# Mutating a minibinder against RecU

The target is the Holliday junction resolvase RecU from Bacillaceae.

Target sequence: MKKSKTNHGKVFEKEFFNSSPSDIFVQRLKDDTMKFKNVQNCCDFIAYSYPNIFLFELKTTKQKSLPFSNISQYQIDTLNTHSKLSGVITGFVINFRSPNYQTHFVPADKIYDFYYNNSGGRKSFPLEWVQDNGILLPATLIRTRYKFDLSPILSP

Starting binder sequence: SDKEKEARRALDLIVEMAQLLVSMVQKFLKRKRKRKKRGKGDDDDEDEKKDRRMLRQIIHFAKHIFMFKIQLDNMEEEIEEEEEEEEE

Predicted complex (target, then binder):
Amino acid sequence: MKKSKTNHGKVFEKEFFNSSPSDIFVQRLKDDTMKFKNVQNCCDFIAYSYPNIFLFELKTTKQKSLPFSNISQYQIDTLNTHSKLSGVITGFVINFRSPNYQTHFVPADKIYDFYYNNSGGRKSFPLEWVQDNGILLPATLIRTRYKFDLSPILSP
Amino acid sequence: SDKEKEARRALDLIVEMAQLLVSMVQKFLKRKRKRKKRGKGDDDDEDEKKDRRMLRQIIHFAKHIFMFKIQLDNMEEEIEEEEEEEEE
Repeated sequence: MKKSKTNHGKVFEKEFFNSSPSDIFVQRLKDDTMKFKNVQNCCDFIAYSYPNIFLFELKTTKQKSLPFSNISQYQIDTLNTHSKLSGVITGFVINFRSPNYQTHFVPADKIYDFYYNNSGGRKSFPLEWVQDNGILLPATLIRTRYKFDLSPILSP
Repeated sequence: SDKEKEARRALDLIVEMAQLLVSMVQKFLKRKRKRKKRGKGDDDDEDEKKDRRMLRQIIHFAKHIFMFKIQLDNMEEEIEEEEEEEEE
């Protein structure tokens, strides 16, 4: 009768995907039905909203900071590199389940700079830093799942 | 080399963009099938406007993929030149 323990990462990914506007294209890159051998995906989602291509890596935590151990250097390096391409916007969508499911898009170059140069010896991205350097994606609880307003990053 | 890393990342990105393009086309075709099954109704003008917007997005995105293919071809050419110089 009782279901499996909740996979918060998969729940957050589904909530993010289902929050996409109907006229914006979003694709999960690690969809089991569209895997390509020998391709290393840099992130969870790719989206297109003319004139920009978006690359999103999603992270969720119950802590008040996102540990560096939860992200790979490959993701940090590759998303930063792609952000330099014309019309390509990349970054991390960081979800703090407490307090209030606060969720921000942080551009990849800011993640890169903090990780390599400006962490001050920290091994995590604090909630306050994410709030200061990211774009808030307002979240509304609808029954048992959150819906995000993605317009701040898709239609700036 | 840094150029080889950039070329590999660009190739992987092109594959990722191709996945999105397939998804865009599939979503467009699915809307057409659902509308065909539902029959013609009061929503046809809005559905047509949405289909046109989706088609424009597909066309624009395909042009972006072509631009990145050109970038990849340039990176491959630079890698070949660099390897030839090192062999001498």

All structures and binding effects described here are inferred by computation, not observed in experiments.

## Trial 1: E16N + M17I

On the binder's first helix, E16 rests against target L29 and hydrogen-bonds to the C42 backbone, while M17 grazes target I46 and I53. With E16N + M17I, predicted binding is essentially unchanged, and the starting design remains the running best. N16 keeps the L29 contact and bonds to target N41 instead, while I17 stays peripheral. The negative charge at position 16 appears dispensable.

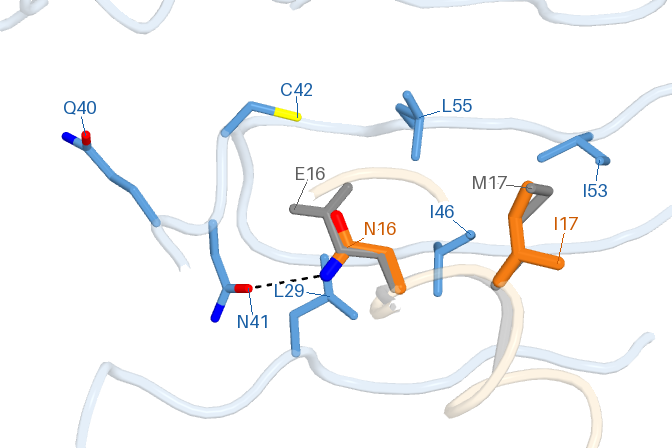
E16N + M17I near target L29, N41 and I46, with old side chains gray, new ones orange and target residues blue. Throughout, dashed lines are the polar contacts of just the one model drawn; a bond that most other predictions lack is treated as absent in the text.

## Trial 2: R9Q + V15Y + Q19I + M24I

Along the first helix, R9 meets target T78 and T81, V15 meets F36 and V39, Q19 meets M34 and F36, and M24 meets F25. The variant comes out far behind in the prediction. It has no reliable modelled placement, so the loss cannot be traced to any one mutation.

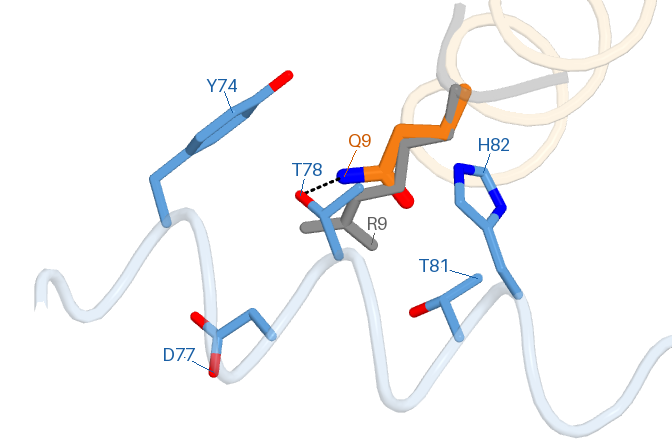
R9Q near target Y74, T78 and T81.

## Trial 3: Q19R + L20M + H60F + F61M

Binder Q19 touches target M34 and F36, and L20 sits on strand residues F25, I46, A47 and Y48. On the second helix, H60 touches target Y48 and Y50, and F61 touches Y48 and I53. Predicted binding is weaker. The binding geometry is uncertain, though altering several neighbors of target Y48 at once may be costly.

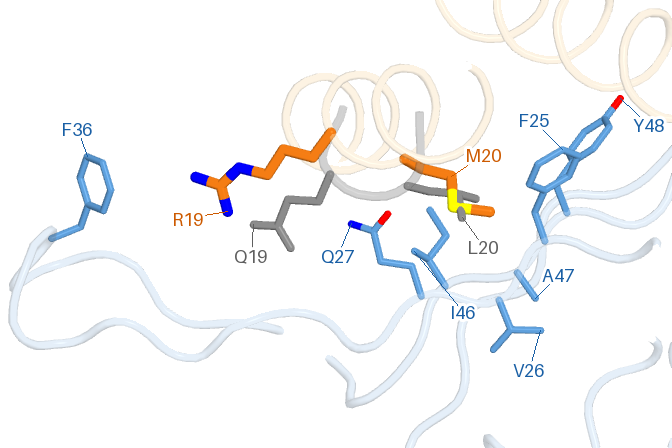
L20M and Q19R near target F25, F36 and Y48.

## Trial 4: L20W + M54I + H60L + F68Y

Binder L20 lies on the target's strands, M54 against its F25, H60 against Y48 and Y50, and F68 against I53, L85 and V88. This combination falls far behind in the prediction. No dependable complex emerges. Tryptophan may be too bulky at position 20, but the other mutations could equally be responsible.

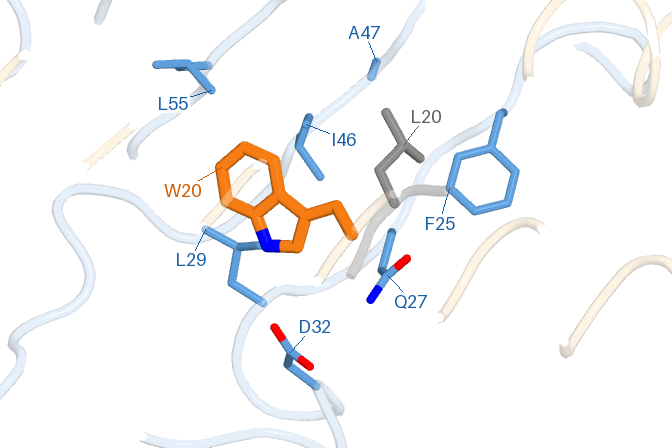
L20W near target F25, Q27 and I46.

## Trial 5: E16D + L20E

Binder E16 reaches the backbone of target C42, and L20 covers the patch around target F25 and I46. Predicted binding becomes much weaker. Without a trustworthy model, the cause is an inference: a carboxylate at position 20 would have to shed water against a largely nonpolar surface. The shorter D16 may also contribute.

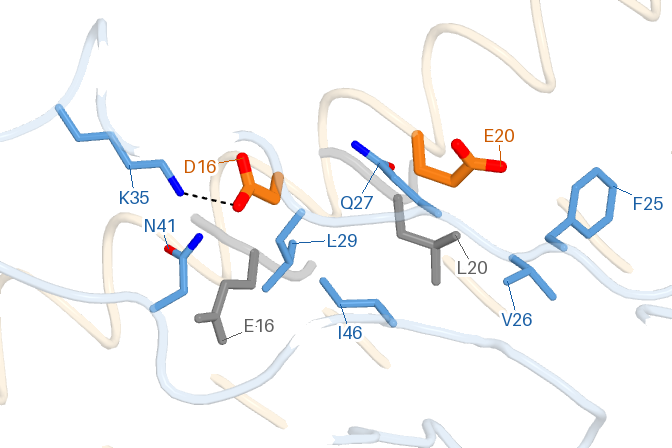
L20E + E16D near target F25, L29 and I46.

## Trial 6: M17I + Q57M

Binder M17 only brushes the target, whereas Q57, on the second helix, lies against target F25 and Y48 and hydrogen-bonds to the Y50 backbone. The pair comes out far behind in the prediction, with no settled binding geometry. Because M17I was tolerated in trial 1, suspicion falls on Q57M, which removes the amide that makes this bond.

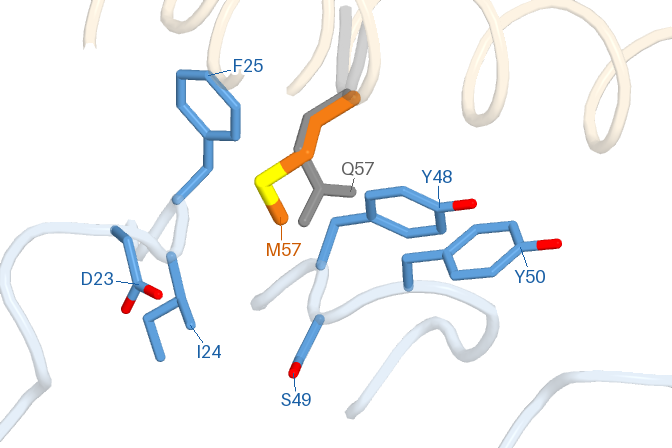
Q57M near target F25, Y48 and Y50.

## Trial 7: L13F + L20F

Both leucines belong to the first helix: L13 touches target L55 and H82, and L20 touches F25, I46, A47 and Y48. Predicted binding is stronger, and this variant becomes the running best. F13 touches target H82 and L85, while F20 keeps the leucine's partners and adds V26 and Q27. A flat, nonpolar ring plausibly covers these strands more fully, although neither mutation is tested alone.

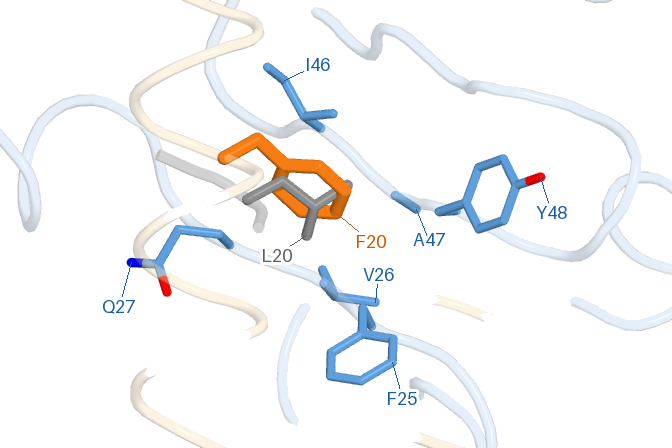
L20F near target F25, V26, Q27 and Y48.

## Trial 8: E16H

In the running best, binder E16 hydrogen-bonds to the backbone of target C42. Histidine comes out ahead in the prediction and is carried forward. H16 nestles against target loop residues L29, V39 and N41 and bonds to the Q40 backbone. Imidazole likely suits this mixed surface because it offers both a ring face for packing and nitrogens for hydrogen bonding.

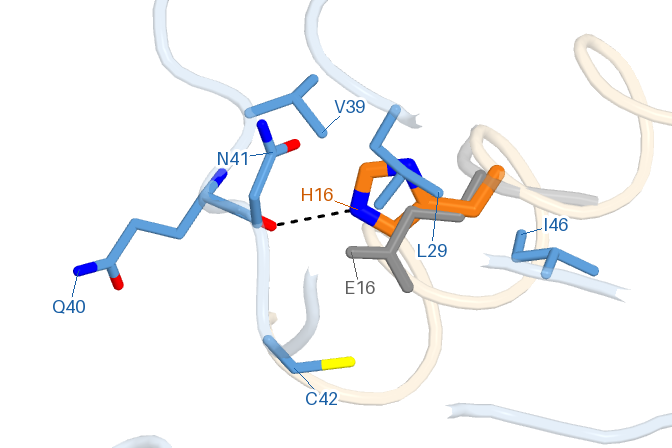
E16H near target L29, V39, Q40 and N41.

## Trial 9: H16F + V22I

Binder H16 occupies that loop site, and V22 makes only glancing contact with target M34. Predicted binding stays about level, so the running best is retained. F16 gives up the Q40 bond but touches target L29, F36, V39, I46 and L55, while I22 finds no lasting partner. Added nonpolar contact may offset lost hydrogen bonds, including those from binder R8 and R9.

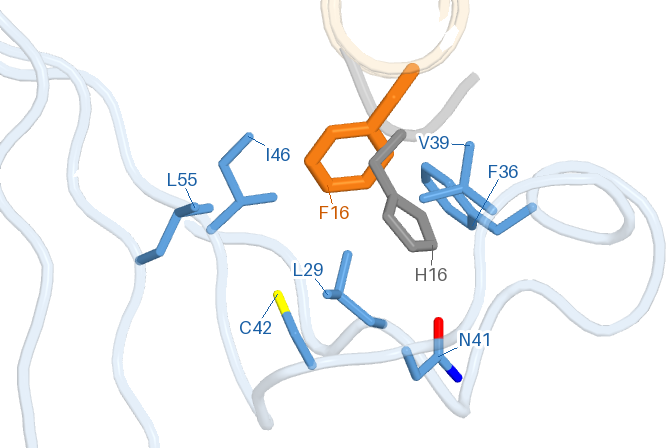
H16F near target L29, F36, I46 and L55.

## Trial 10: D12K + F13H + F61L + Q71Y

Binder D12 touches target V39, F13 touches L55, H82 and L85, and F61 touches Y48 and I53. Late in the second helix, Q71 meets target L85 and bonds to the S86 backbone. The prediction puts this variant far behind, without a credible placement. A charge reversal and the loss of both phenylalanines are possible causes that cannot be separated here.

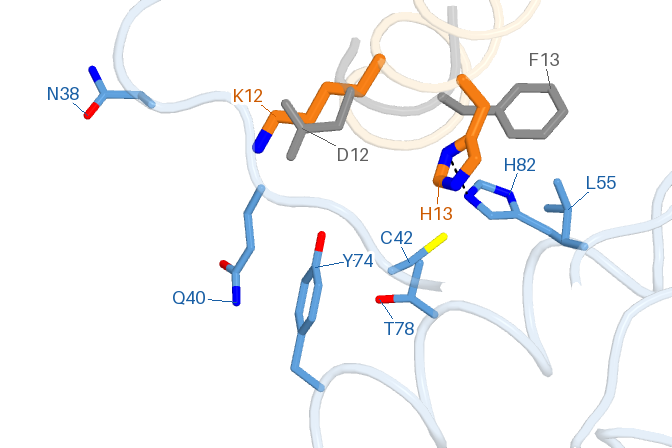
F13H and D12K near target Q40, L55 and H82.

## Trial 11: F61L

Here the only mutation is at binder F61, which rests on target strand residues Y48 and I53. Predicted binding weakens. L61 keeps both partners, but contacts elsewhere disappear, including that of binder F20 with target V26. The aromatic ring probably fills this space better than leucine and helps seat the neighboring helix.

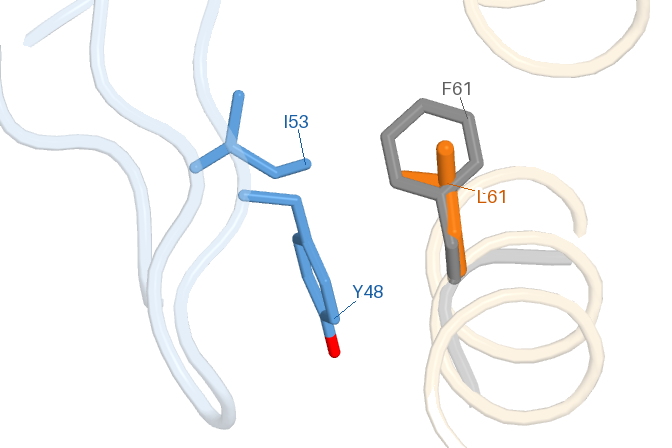
F61L near target Y48 and I53.

## Trial 12: F20V + Q57W

Binder F20 spans the target strands from F25 to Q27 and from I46 to Y48, and Q57 adjoins target F25 and Y48. Together the mutations leave predicted binding much weaker. The model cannot place the binder with confidence. Valine may leave a gap and is a poorer helix former, while tryptophan may crowd the adjacent site.

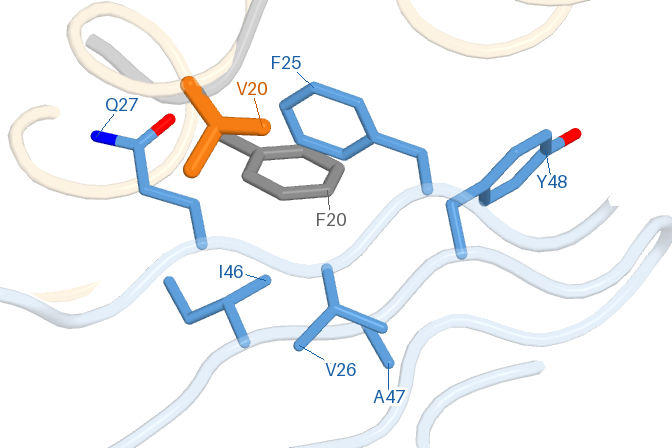
F20V near target F25, Q27 and I46.

## Trial 13: V15I

On the first helix, V15 leans against target loop residues F36 and V39. Isoleucine comes out about even in the prediction and is not carried forward. It touches the same residues, suggesting that the extra carbon finds little more surface to cover.

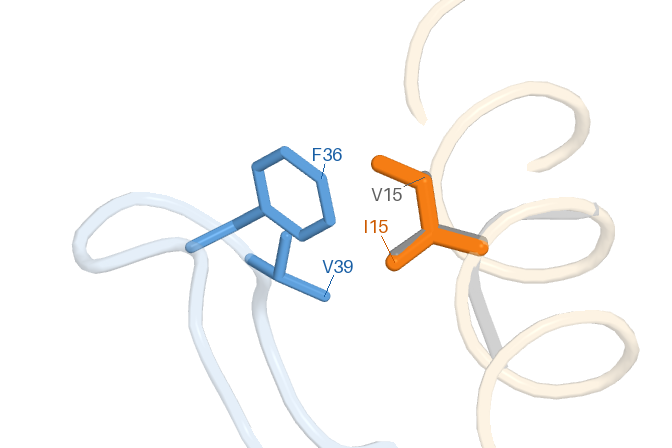
V15I near target F36 and V39.

## Trial 14: A10F + Q19D + S23D + R53H

Binder A10 and R53 have no persistent target partners. Q19 touches target D32 and bonds to the M34 backbone, and S23 touches target Q27. The set comes out ahead in the prediction and becomes the running best.

F10 now reaches target L85, and H53 lies against target D23 and bonds to its backbone. Binder D19 loses the glutamine's contacts, while binder D23 stays beside target Q27. New contacts at both ends of the interface may explain the gain, but no mutation is isolated.

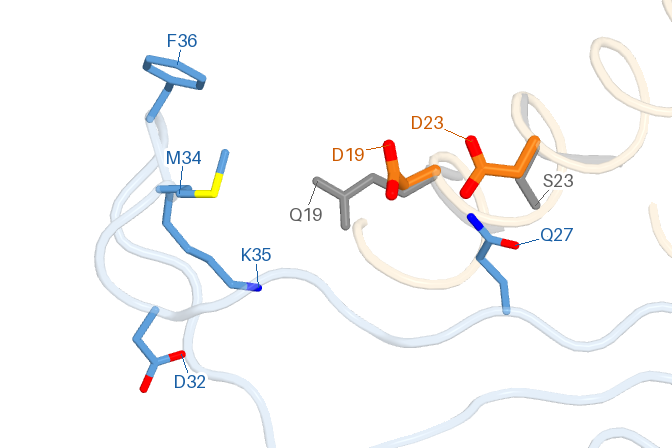
Q19D and S23D near target Q27, D32 and M34.

## Trial 15: K27R

Binder K27, on the first helix, lies along target F25 and hydrogen-bonds to the V26 backbone. Arginine makes no appreciable difference to predicted binding, so lysine stays. R27 preserves both interactions and adds a bond to target Q27, which may gain little over bonding to water.

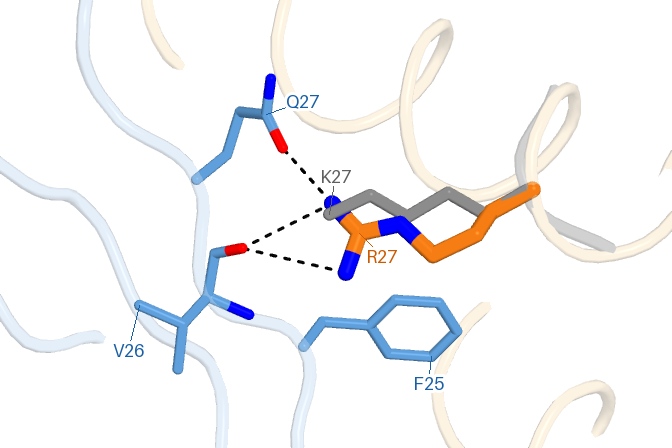
K27R near target F25, V26 and Q27.

## Trial 16: M67L + F68Y

On the second helix, M67 skims target S86, and F68 sits against target L85 and V88. This variant comes out behind in the prediction. L67 makes no sustained contact, and Y68 gains a bond to the S86 backbone but loses V88. Binder H53 also loses its hold on target D23. Accommodating the hydroxyl may shift the helix, though M67L could share the cost.

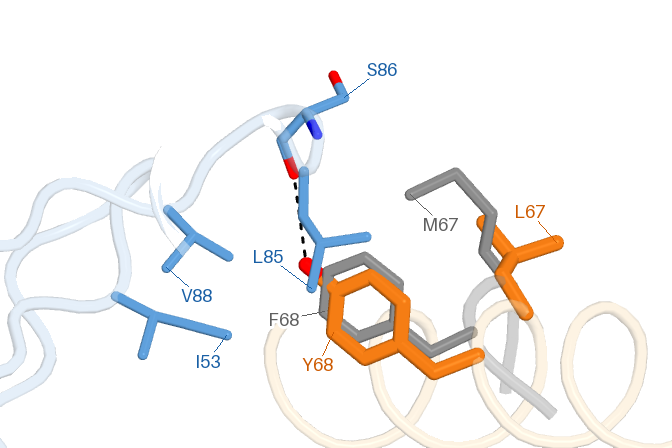
F68Y + M67L near target L85, S86 and V88.

## Trial 17: H16N + F20D + Q57F + F61L

Binder H16 and Q57 bond to the backbones of target Q40 and Y50, respectively, while F20 and F61 cover the strands around target Y48. Predicted binding is far weaker, and no reliable arrangement is found. F61L was already unfavorable alone, and D20 would put a charge on a nonpolar patch, so several penalties probably combine.

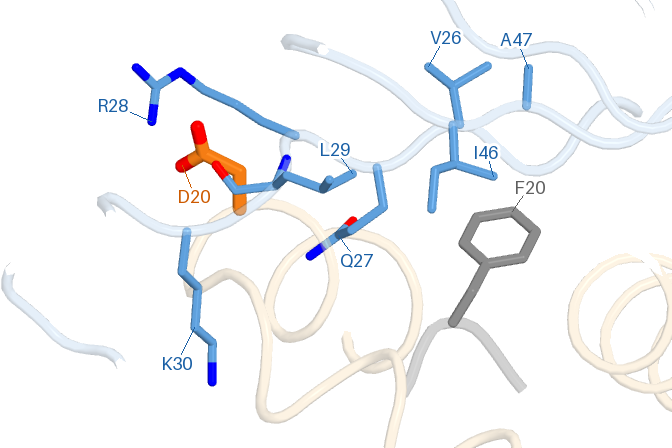
F20D near target V26, Q27 and I46, with the variant overlaid on the earlier design's pose.

## Trial 18: F13L + K50L

Binder F13 touches target L55, H82, L85 and V88, while K50, on the second helix, has no stable partner. Predicted binding strengthens, and both mutations are kept. The restored L13 holds only target L55 and H82, and L50 rests against target D23. Binder R9 shifts toward target Y74, and D12 gains a bond to the target's Q40 backbone.

The smaller side chain may let the first helix settle differently, or L50 may supply the gain. Either way, the result suggests that F20 mattered more than F13 in trial 7.

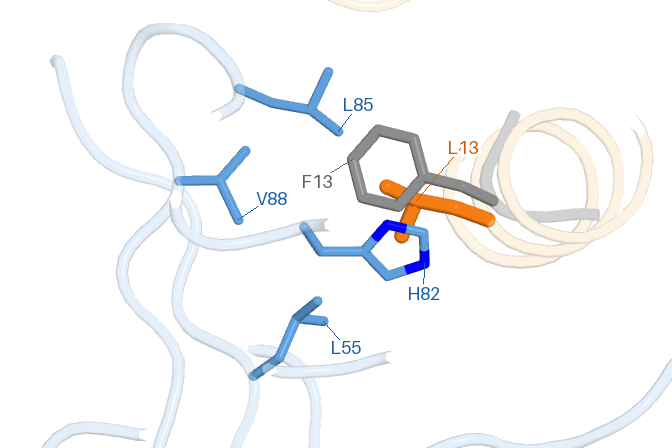
F13L near target L55, H82, L85 and V88.

## The final design

The best design overall comes from trial 18 and carries A10F + E16H + Q19D + L20F + S23D + K50L + R53H. It is far ahead of the start in the prediction, with a confidently modelled interface in which binder D19 and D23 both form salt bridges with target K30.

Final binder sequence: SDKEKEARRFLDLIVHMADFLVDMVQKFLKRKRKRKKRGKGDDDDEDEKLDRHMLRQIIHFAKHIFMFKIQLDNMEEEIEEEEEEEEE

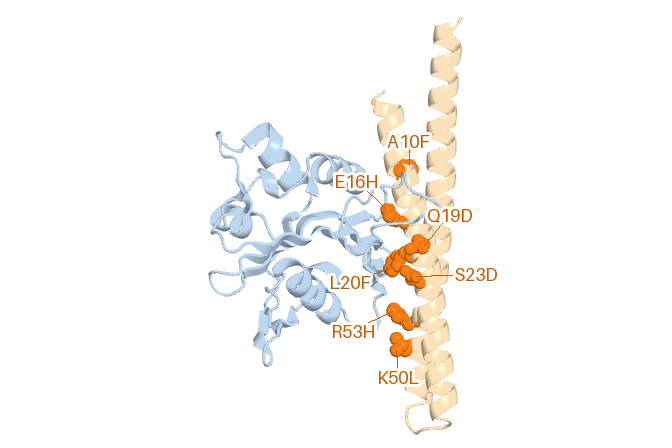
The final complex, with the target pale blue, the binder pale orange and side chains that differ from the start as orange spheres.

## What RecU wants from a binder

The predictions favor a nonpolar core over the target strands bearing F25, I46, Y48 and I53. Phenylalanine suits binder positions 20 and 61, with the firmer evidence at 61, where leucine is tested alone. Binder F68 extends this surface to target L85 and V88, and leucine suffices at position 13.

Beside the core, they favor side chains that can both pack and hydrogen-bond to the target backbone: histidine at position 16, where phenylalanine appears comparable, and probably glutamine at 57. Binder F10, L50, H53 and the aspartates near target K30 are supported only in combination. Positions 15 and 27 tolerate conservative swaps without a predicted gain.

The predictions argue against leucine at 61 and, less directly, against charged, small or very bulky residues at 20, nonpolar replacements at 57 and tyrosine at 68. An added hydrogen bond is not enough to improve predicted binding, especially when it comes at the expense of existing packing.